# Mutations in a helical minibinder designed against EACC1

The target was EACC1, an effector-associated constant component from Streptomyces, possibly represented here by a single domain. Its site was largely helical, with a nonpolar patch flanked by basic and acidic side chains.

Target sequence: MRVDVRVTAEADELRSLHNWLRADTDIRRSSSLTLQEQPPEPGQMGSLVDVIQLVTDNGWSAASFVVALAAWKRTRPQDPRIEIRRGDTVIVLTQCSDDEIDRVVRALETPAADAAPEA

Starting binder, 75 residues: SDEEEDERLERIAFILKRRLRRLERILRELDREIERTGSEEAKRRFRFYQKEYIYYLKLYLAVKRELERRARERQ

Folding the sequences together gives this model.
Amino acid sequence: MRVDVRVTAEADELRSLHNWLRADTDIRRSSSLTLQEQPPEPGQMGSLVDVIQLVTDNGWSAASFVVALAAWKRTRPQDPRIEIRRGDTVIVLTQCSDDEIDRVVRALETPAADAAPEA
Amino acid sequence: SDEEEDERLERIAFILKRRLRRLERILRELDREIERTGSEEAKRRFRFYQKEYIYYLKLYLAVKRELERRARERQ
Repeated sequence: MRVDVRVTAEADELRSLHNWLRADTDIRRSSSLTLQEQPPEPGQMGSLVDVIQLVTDNGWSAASFVVALAAWKRTRPQDPRIEIRRGDTVIVLTQCSDDEIDRVVRALETPAADAAPEA
Repeated sequence: SDEEEDERLERIAFILKRRLRRLERILRELDREIERTGSEEAKRRFRFYQKEYIYYLKLYLAVKRELERRARERQ
């Protein structure tokens, strides 16, 4: 399972995110993370985009990753923008309410191809 | 009884939500301290409370899911 995350924030916030993710032993043990900074766009001050790719063998690890992202966003004063992509599913974390987090976690725990034929 | 189990789960959810709010405050305060001073002790405490927060958030979401499932079964 591959989950791509785009985070738009100032450099200090992205450094905080990287430290947050590196400190989570469950993510490090069960997943491969790729972190890639993109240069600032001309005329845009202070904002960067990171692309974080999680590769994992189960939905529980992907759900843990989403919980860790949402938890980080909840603790930030600047309310960084987070976009989560798995296949055709694209989710923007906004309020990071308990209900929003639960919906995103459920989406990632369910196999993308869940359209088994019904008898 | 099903009512007693629902009440127990609601109480657990309330306790977990309160704990999550406290952990959020602690993490914000530690983040500010780390940014201001670079304290290694603050960094160690931050990592500890990060693990606690993520664990209890997962547990809280599981309890809420069970309450929702039980509510749907009563319809």

Every structure and binding outcome below was computed, and none was measured. Each round mutated the best design so far, initially the starting binder, and was compared with it.

## Round 1: R28S, D31W

With R28S and D31W in binder helix 1, predicted binding was reduced. Arg28 had hydrogen-bonded to the backbone of target Arg74 and rested on Thr75, while Asp31 formed a salt bridge with target Arg76. The variant could not be placed confidently, perhaps because serine lacks the reach and tryptophan the charge.

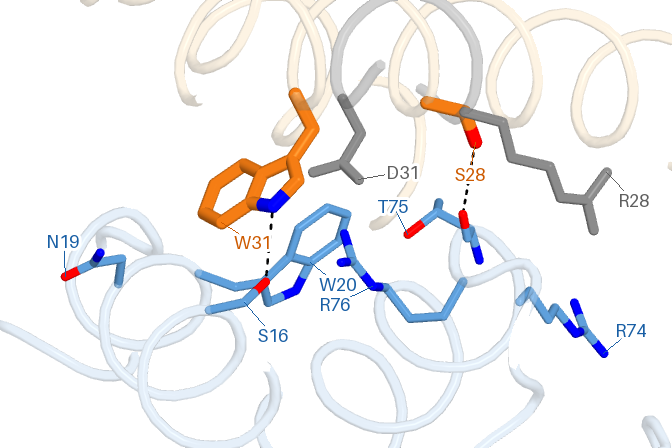
R28S and D31W near target Arg74, Thr75 and Arg76, with old side chains gray, new ones orange and target residues blue. The close-ups each come from a single predicted structure, whose polar contacts are dashed; the text counts only contacts that most of the models share.

## Round 2: E24K, R47W, K58R

E24K, R47W and K58R together scored below the starting binder, and the pose became uncertain. In helix 1, Glu24 had paired with target Arg74, which would repel a lysine. In helix 2, Arg47 had no stable contact, and Lys58 lay against target Trp60, Ser64 and Val67. Charge reversal was a plausible cause but was not isolated.

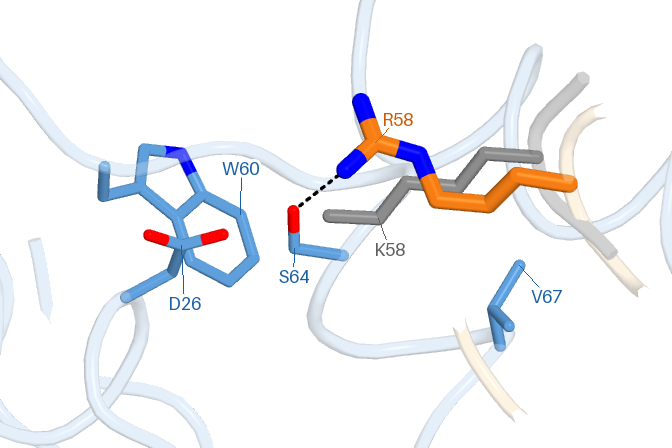
K58R beside target Trp60, Ser64 and Val67.

## Round 3: Q50W

Q50W in helix 2 was predicted to be damaging. Binder Gln50 had leaned on target Trp20 and hydrogen-bonded to its backbone. Tryptophan replaced a flexible amide with a bulky ring, and no reliable pose emerged to show how it would fit in this background.

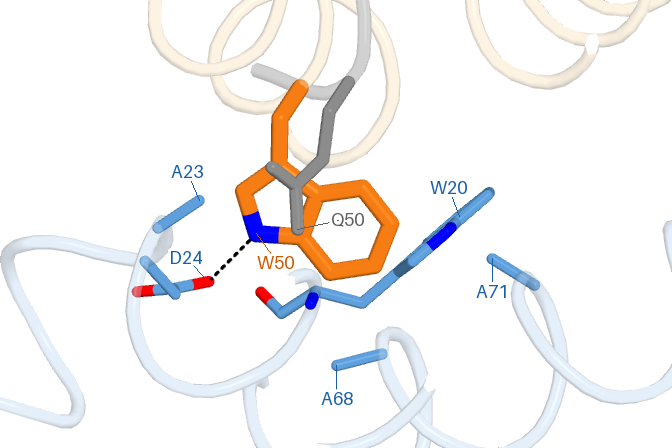
Q50W near target Trp20, Ala23 and Asp24.

## Round 4: R28Y, L57R

The modelled interface deteriorated with R28Y and L57R, leaving no dependable pose. Binder Arg28 had bonded to the target backbone, and Leu57 in helix 2 had covered target Val67. Placing a charge against that nonpolar residue may have been costly, although the loss of Arg28 could also have contributed.

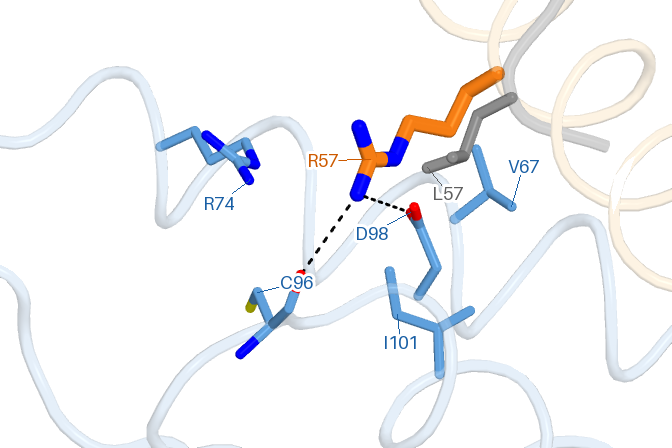
L57R near target Val67, Arg74 and Asp98.

## Round 5: I54Q

I54Q greatly reduced predicted binding. Ile54, in binder helix 2, had nestled against target Trp20 and Ala68. The glutamine variant had no confident placement, suggesting that this hydrophobic patch poorly compensated an amide for shedding its water.

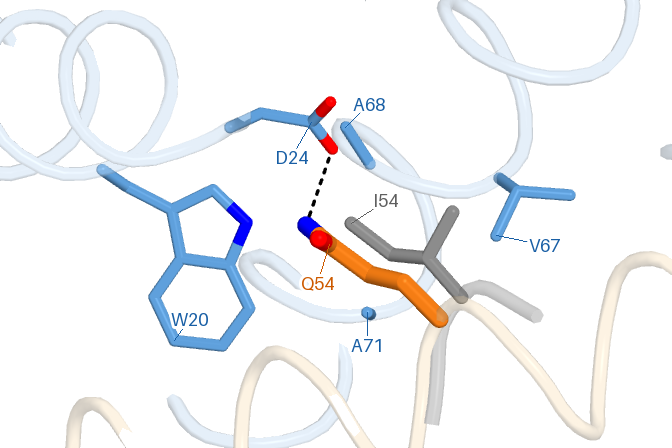
I54Q near target Trp20, Val67 and Ala68.

## Round 6: L23D, I54R, K58R

L23D, I54R and K58R scored far below the starting binder, with an unresolved pose. Leu23 in helix 1 had no persistent target contact, but aspartate there could disturb the binder's own fold. Arginine at 54 again put a polar group where isoleucine had met target Trp20, while K58R preserved the charge beside target Ser64. Their effects could not be separated.

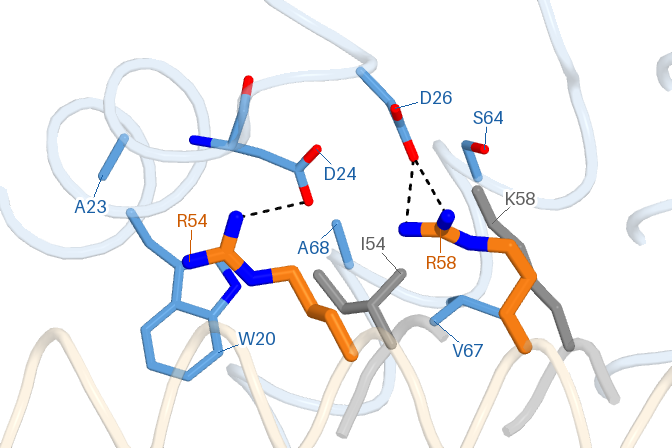
I54R and K58R near target Trp20, Ser64, Val67 and Ala68.

## Round 7: L27F, Y60A, R65Y

Predicted binding was reduced by L27F, Y60A and R65Y. Binder Leu27 had touched target Trp20 and Thr75, Tyr60 had hydrogen-bonded to target Asp98, and Arg65 had paired with target Asp102 and Glu109. Removing two partners of the acidic patch, or enlarging residue 27, might explain why the pose was no longer well defined.

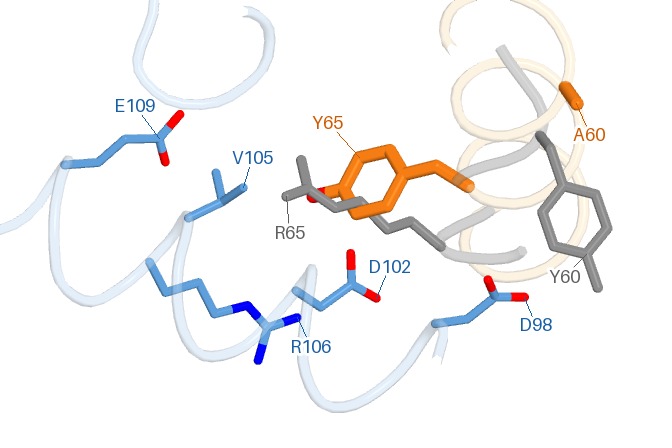
Y60A and R65Y near target Asp98, Asp102 and Glu109.

## Round 8: L57W

With L57W, the modelled interface improved greatly. Leucine had reached only target Val67, whereas tryptophan also met Ala70, Ala71, Arg74 and Ile101, apparently filling a broad, mostly nonpolar recess. Binder Leu61 gained contact with target Ala63, although Tyr53 lost its hydrogen bond to target Arg74 and Ile54 left target Ala68. This variant became the best design so far.

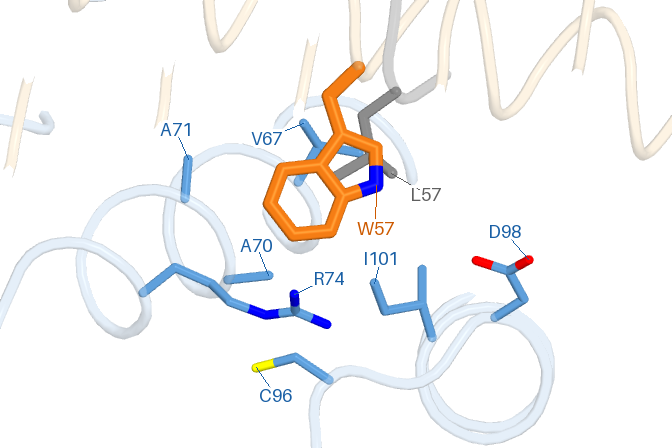
L57W among target Val67, Ala70, Ala71, Arg74 and Ile101.

## Round 9: D31E

D31E was predicted to be strongly damaging. The longer acid in helix 1 kept the salt bridge to target Arg76, and binder Lys58 gained a hydrogen bond to target Ser64. These contacts did not explain the decline, and the mutation was set aside.

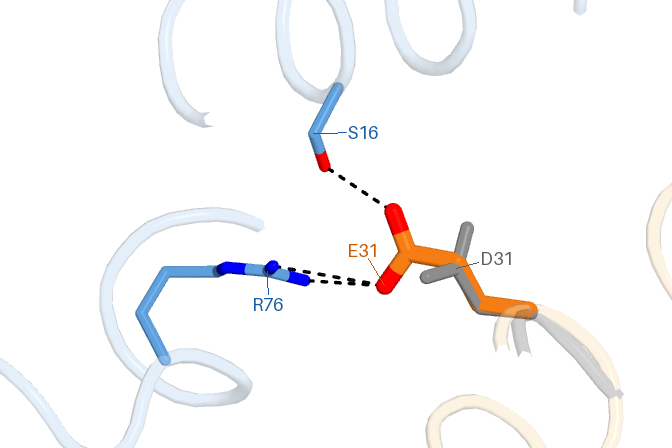
D31E near target Ser16 and Arg76, with the old binder laid onto the new pose.

## Round 10: D31K, K51Y, Y53K

D31K, K51Y and Y53K scored far below the best design so far and gave no trustworthy pose. Lysine at 31 replaced the acidic partner of target Arg76 with a like charge, and lysine at 53 removed a ring from target Ala71. Either could have been harmful. Binder Lys51, in helix 2, had made no lasting contact.

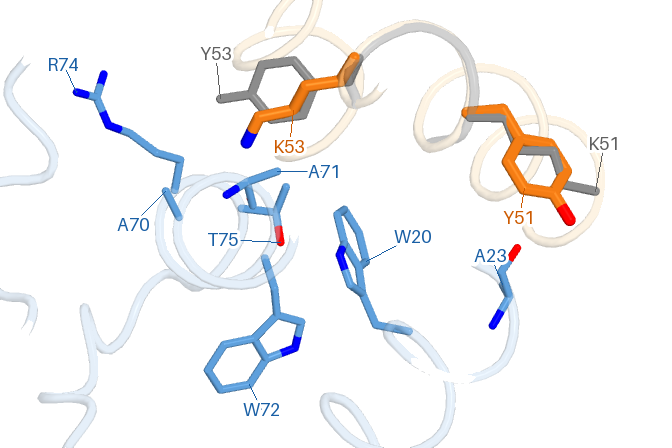
K51Y and Y53K near target Trp20, Ala71 and Arg74, with the variant laid onto the earlier design's pose.

## Round 11: I54F

Predicted binding was sharply reduced by I54F. Binder Ile54 had still contacted target Trp20, and the phenylalanine variant could not be positioned reliably. Together with the glutamine and arginine results, this suggested a need for a compact aliphatic shape, beyond hydrophobicity alone.

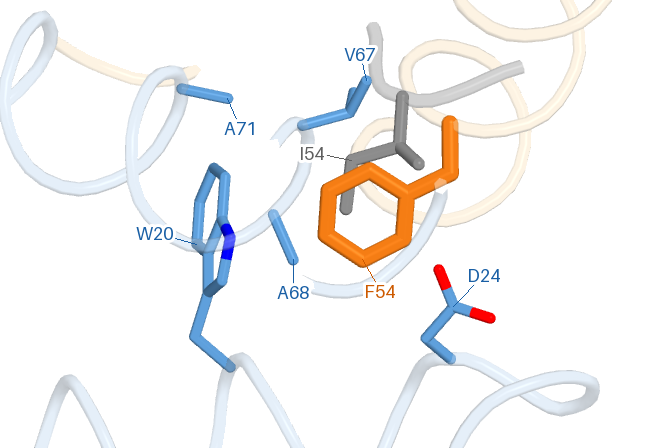
I54F near target Trp20, Ala68 and Ala71.

## Round 12: D31E, E68R

D31E with E68R improved predicted binding. Glu68, late in binder helix 2, had faced the like charge of target Asp102, whereas arginine formed salt bridges with both Asp99 and Asp102. Binder Lys64 also settled against target Asp98, and Glu31 kept the bridge to target Arg76. Since D31E alone had been damaging, the gain pointed to E68R. Both mutations were carried forward.

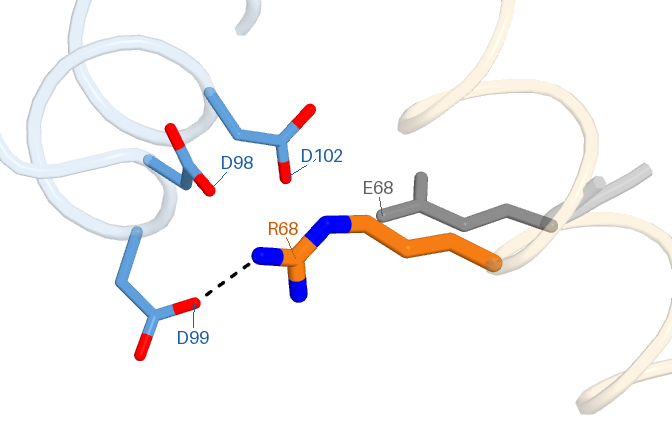
E68R beside target Asp98, Asp99 and Asp102.

## Round 13: Y53F

The modelled interface deteriorated markedly with Y53F. The helix 2 ring stayed on target Ala71 and added contact with Arg74, while binder Lys64 lost its packing against target Asp98. The hydroxyl seemed to matter, but it had no hydrogen bond to the target in the preceding design, so the contacts left the size of the loss unexplained.

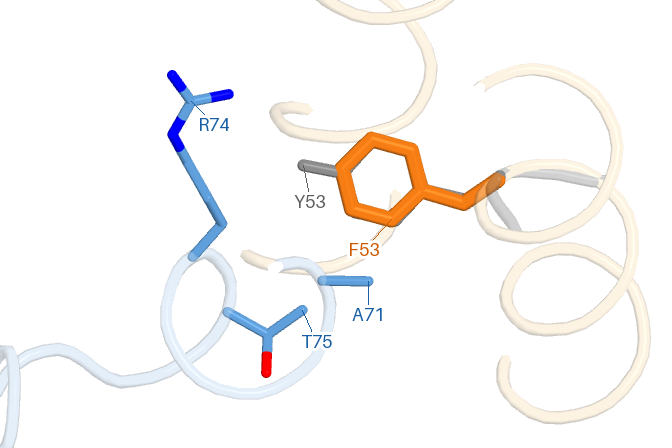
Y53F beside target Ala71, Arg74 and Thr75.

## Round 14: I15E, K17D, Q50W

I15E, K17D and Q50W together were predicted to be advantageous, and all were retained. In helix 1, Lys17 had only grazed target Asp98, whereas Asp17 formed a salt bridge with target Arg74; residue 15 had no steady contact before or after. Trp50 gave up glutamine's backbone hydrogen bond but lay against target Trp20 and Asp24.

The pose shifted, bringing binder Leu20 and Arg21 near target Arg74, and Glu24 onto target Thr75. Binder Leu27 left Thr75, and Arg28 lost its bond to the Arg74 backbone. No mutation could be credited individually, although the contrast with round 3 suggested that the effect of Q50W depended on its background.

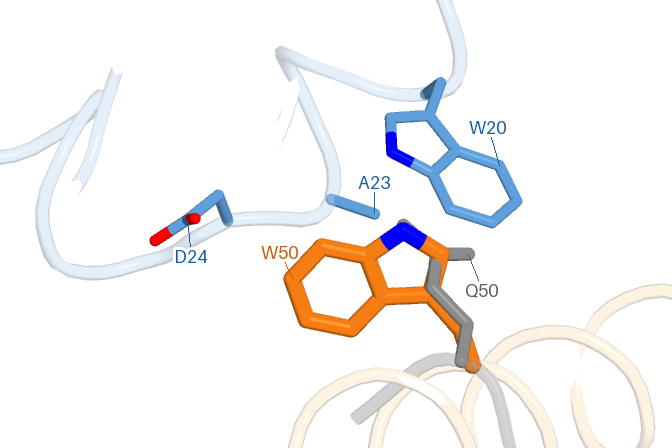
Q50W beside target Trp20, Ala23 and Asp24.

## Round 15: Y53E, R68L

Y53E and R68L were predicted to be severely damaging, and no convincing pose remained. In the shifted complex, binder Tyr53 had covered target Ala71 and Thr75 and hydrogen-bonded to Arg74, while Arg68 paired with target Asp98. Glutamate lacks the ring and leucine the charge, so both sides of the interface may have suffered.

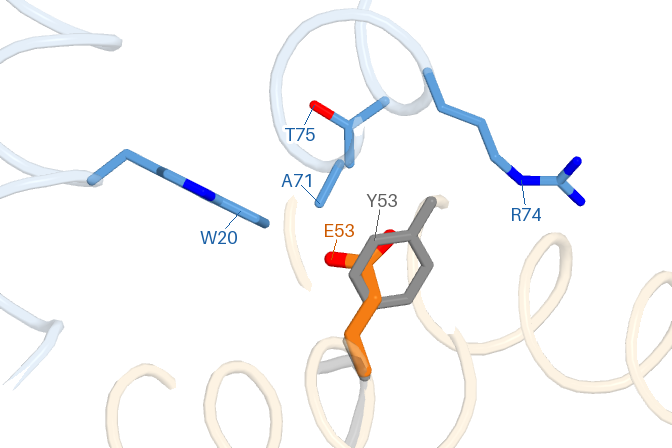
Y53E near target Ala71, Arg74 and Thr75, with the variant laid onto the earlier design's pose.

## Round 16: E31D, W50F, W57L

E31D, W50F and W57L scored far below the best design so far, with the pose in doubt. Binder Glu31 had reached target Ser16 and Arg76, and Trp50 had covered target Trp20 and Asp24. Trp57 had filled its recess and hydrogen-bonded to the target Val67 backbone. All three side chains shrank, and round 8 made W57L a likely contributor.

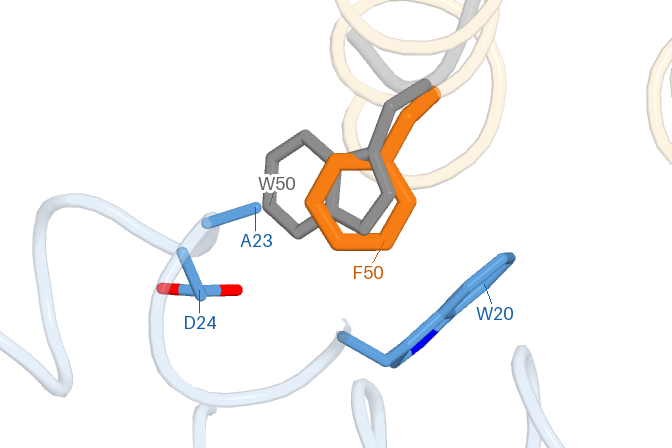
W50F near target Trp20, Ala23 and Asp24.

## The final design and the target's preferences

The best design overall came from round 14 and carried I15E, K17D, D31E, Q50W, L57W and E68R. Its modelled interface was confident and scored far above the start.

Final binder: SDEEEDERLERIAFELDRRLRRLERILRELEREIERTGSEEAKRRFRFYWKEYIYYWKLYLAVKRELRRRARERQ

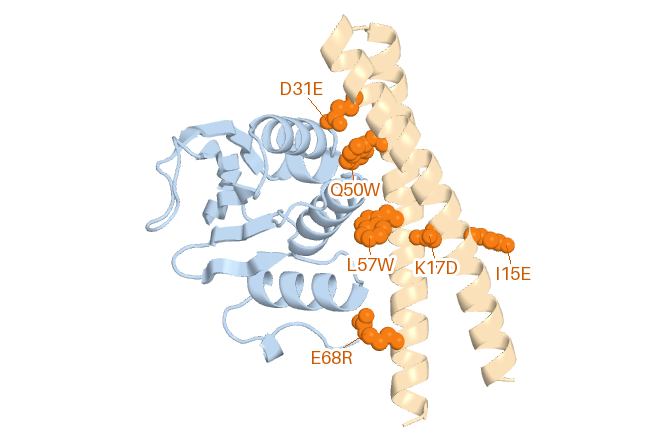
The final complex, with the target pale blue, the binder pale orange and side chains differing from the start as orange spheres.

The predictions favored a hydrophobic center on binder helix 2. The clearest gain came from tryptophan at 57, against target Val67, Ala70 and Ala71. Tyrosine at 53 and isoleucine at 54 outperformed every replacement tried, although Ile54 had no steady target contact in the final model. Binder Leu27, Phe46 and Trp50 covered target Trp20, with Trp50 supported only in combination.

Around this center, the predictions favored complementary charge: acids at binder positions 17, 24 and 31 facing target Arg74 and Arg76, and arginines at 65 and 68 facing target Asp98, Asp99 and Asp102. They argued against polar or aromatic replacements at 54 and removing the hydroxyl at 53. Less directly, they disfavored a charge at 57, lysine at 24 or 31, and replacing Arg28.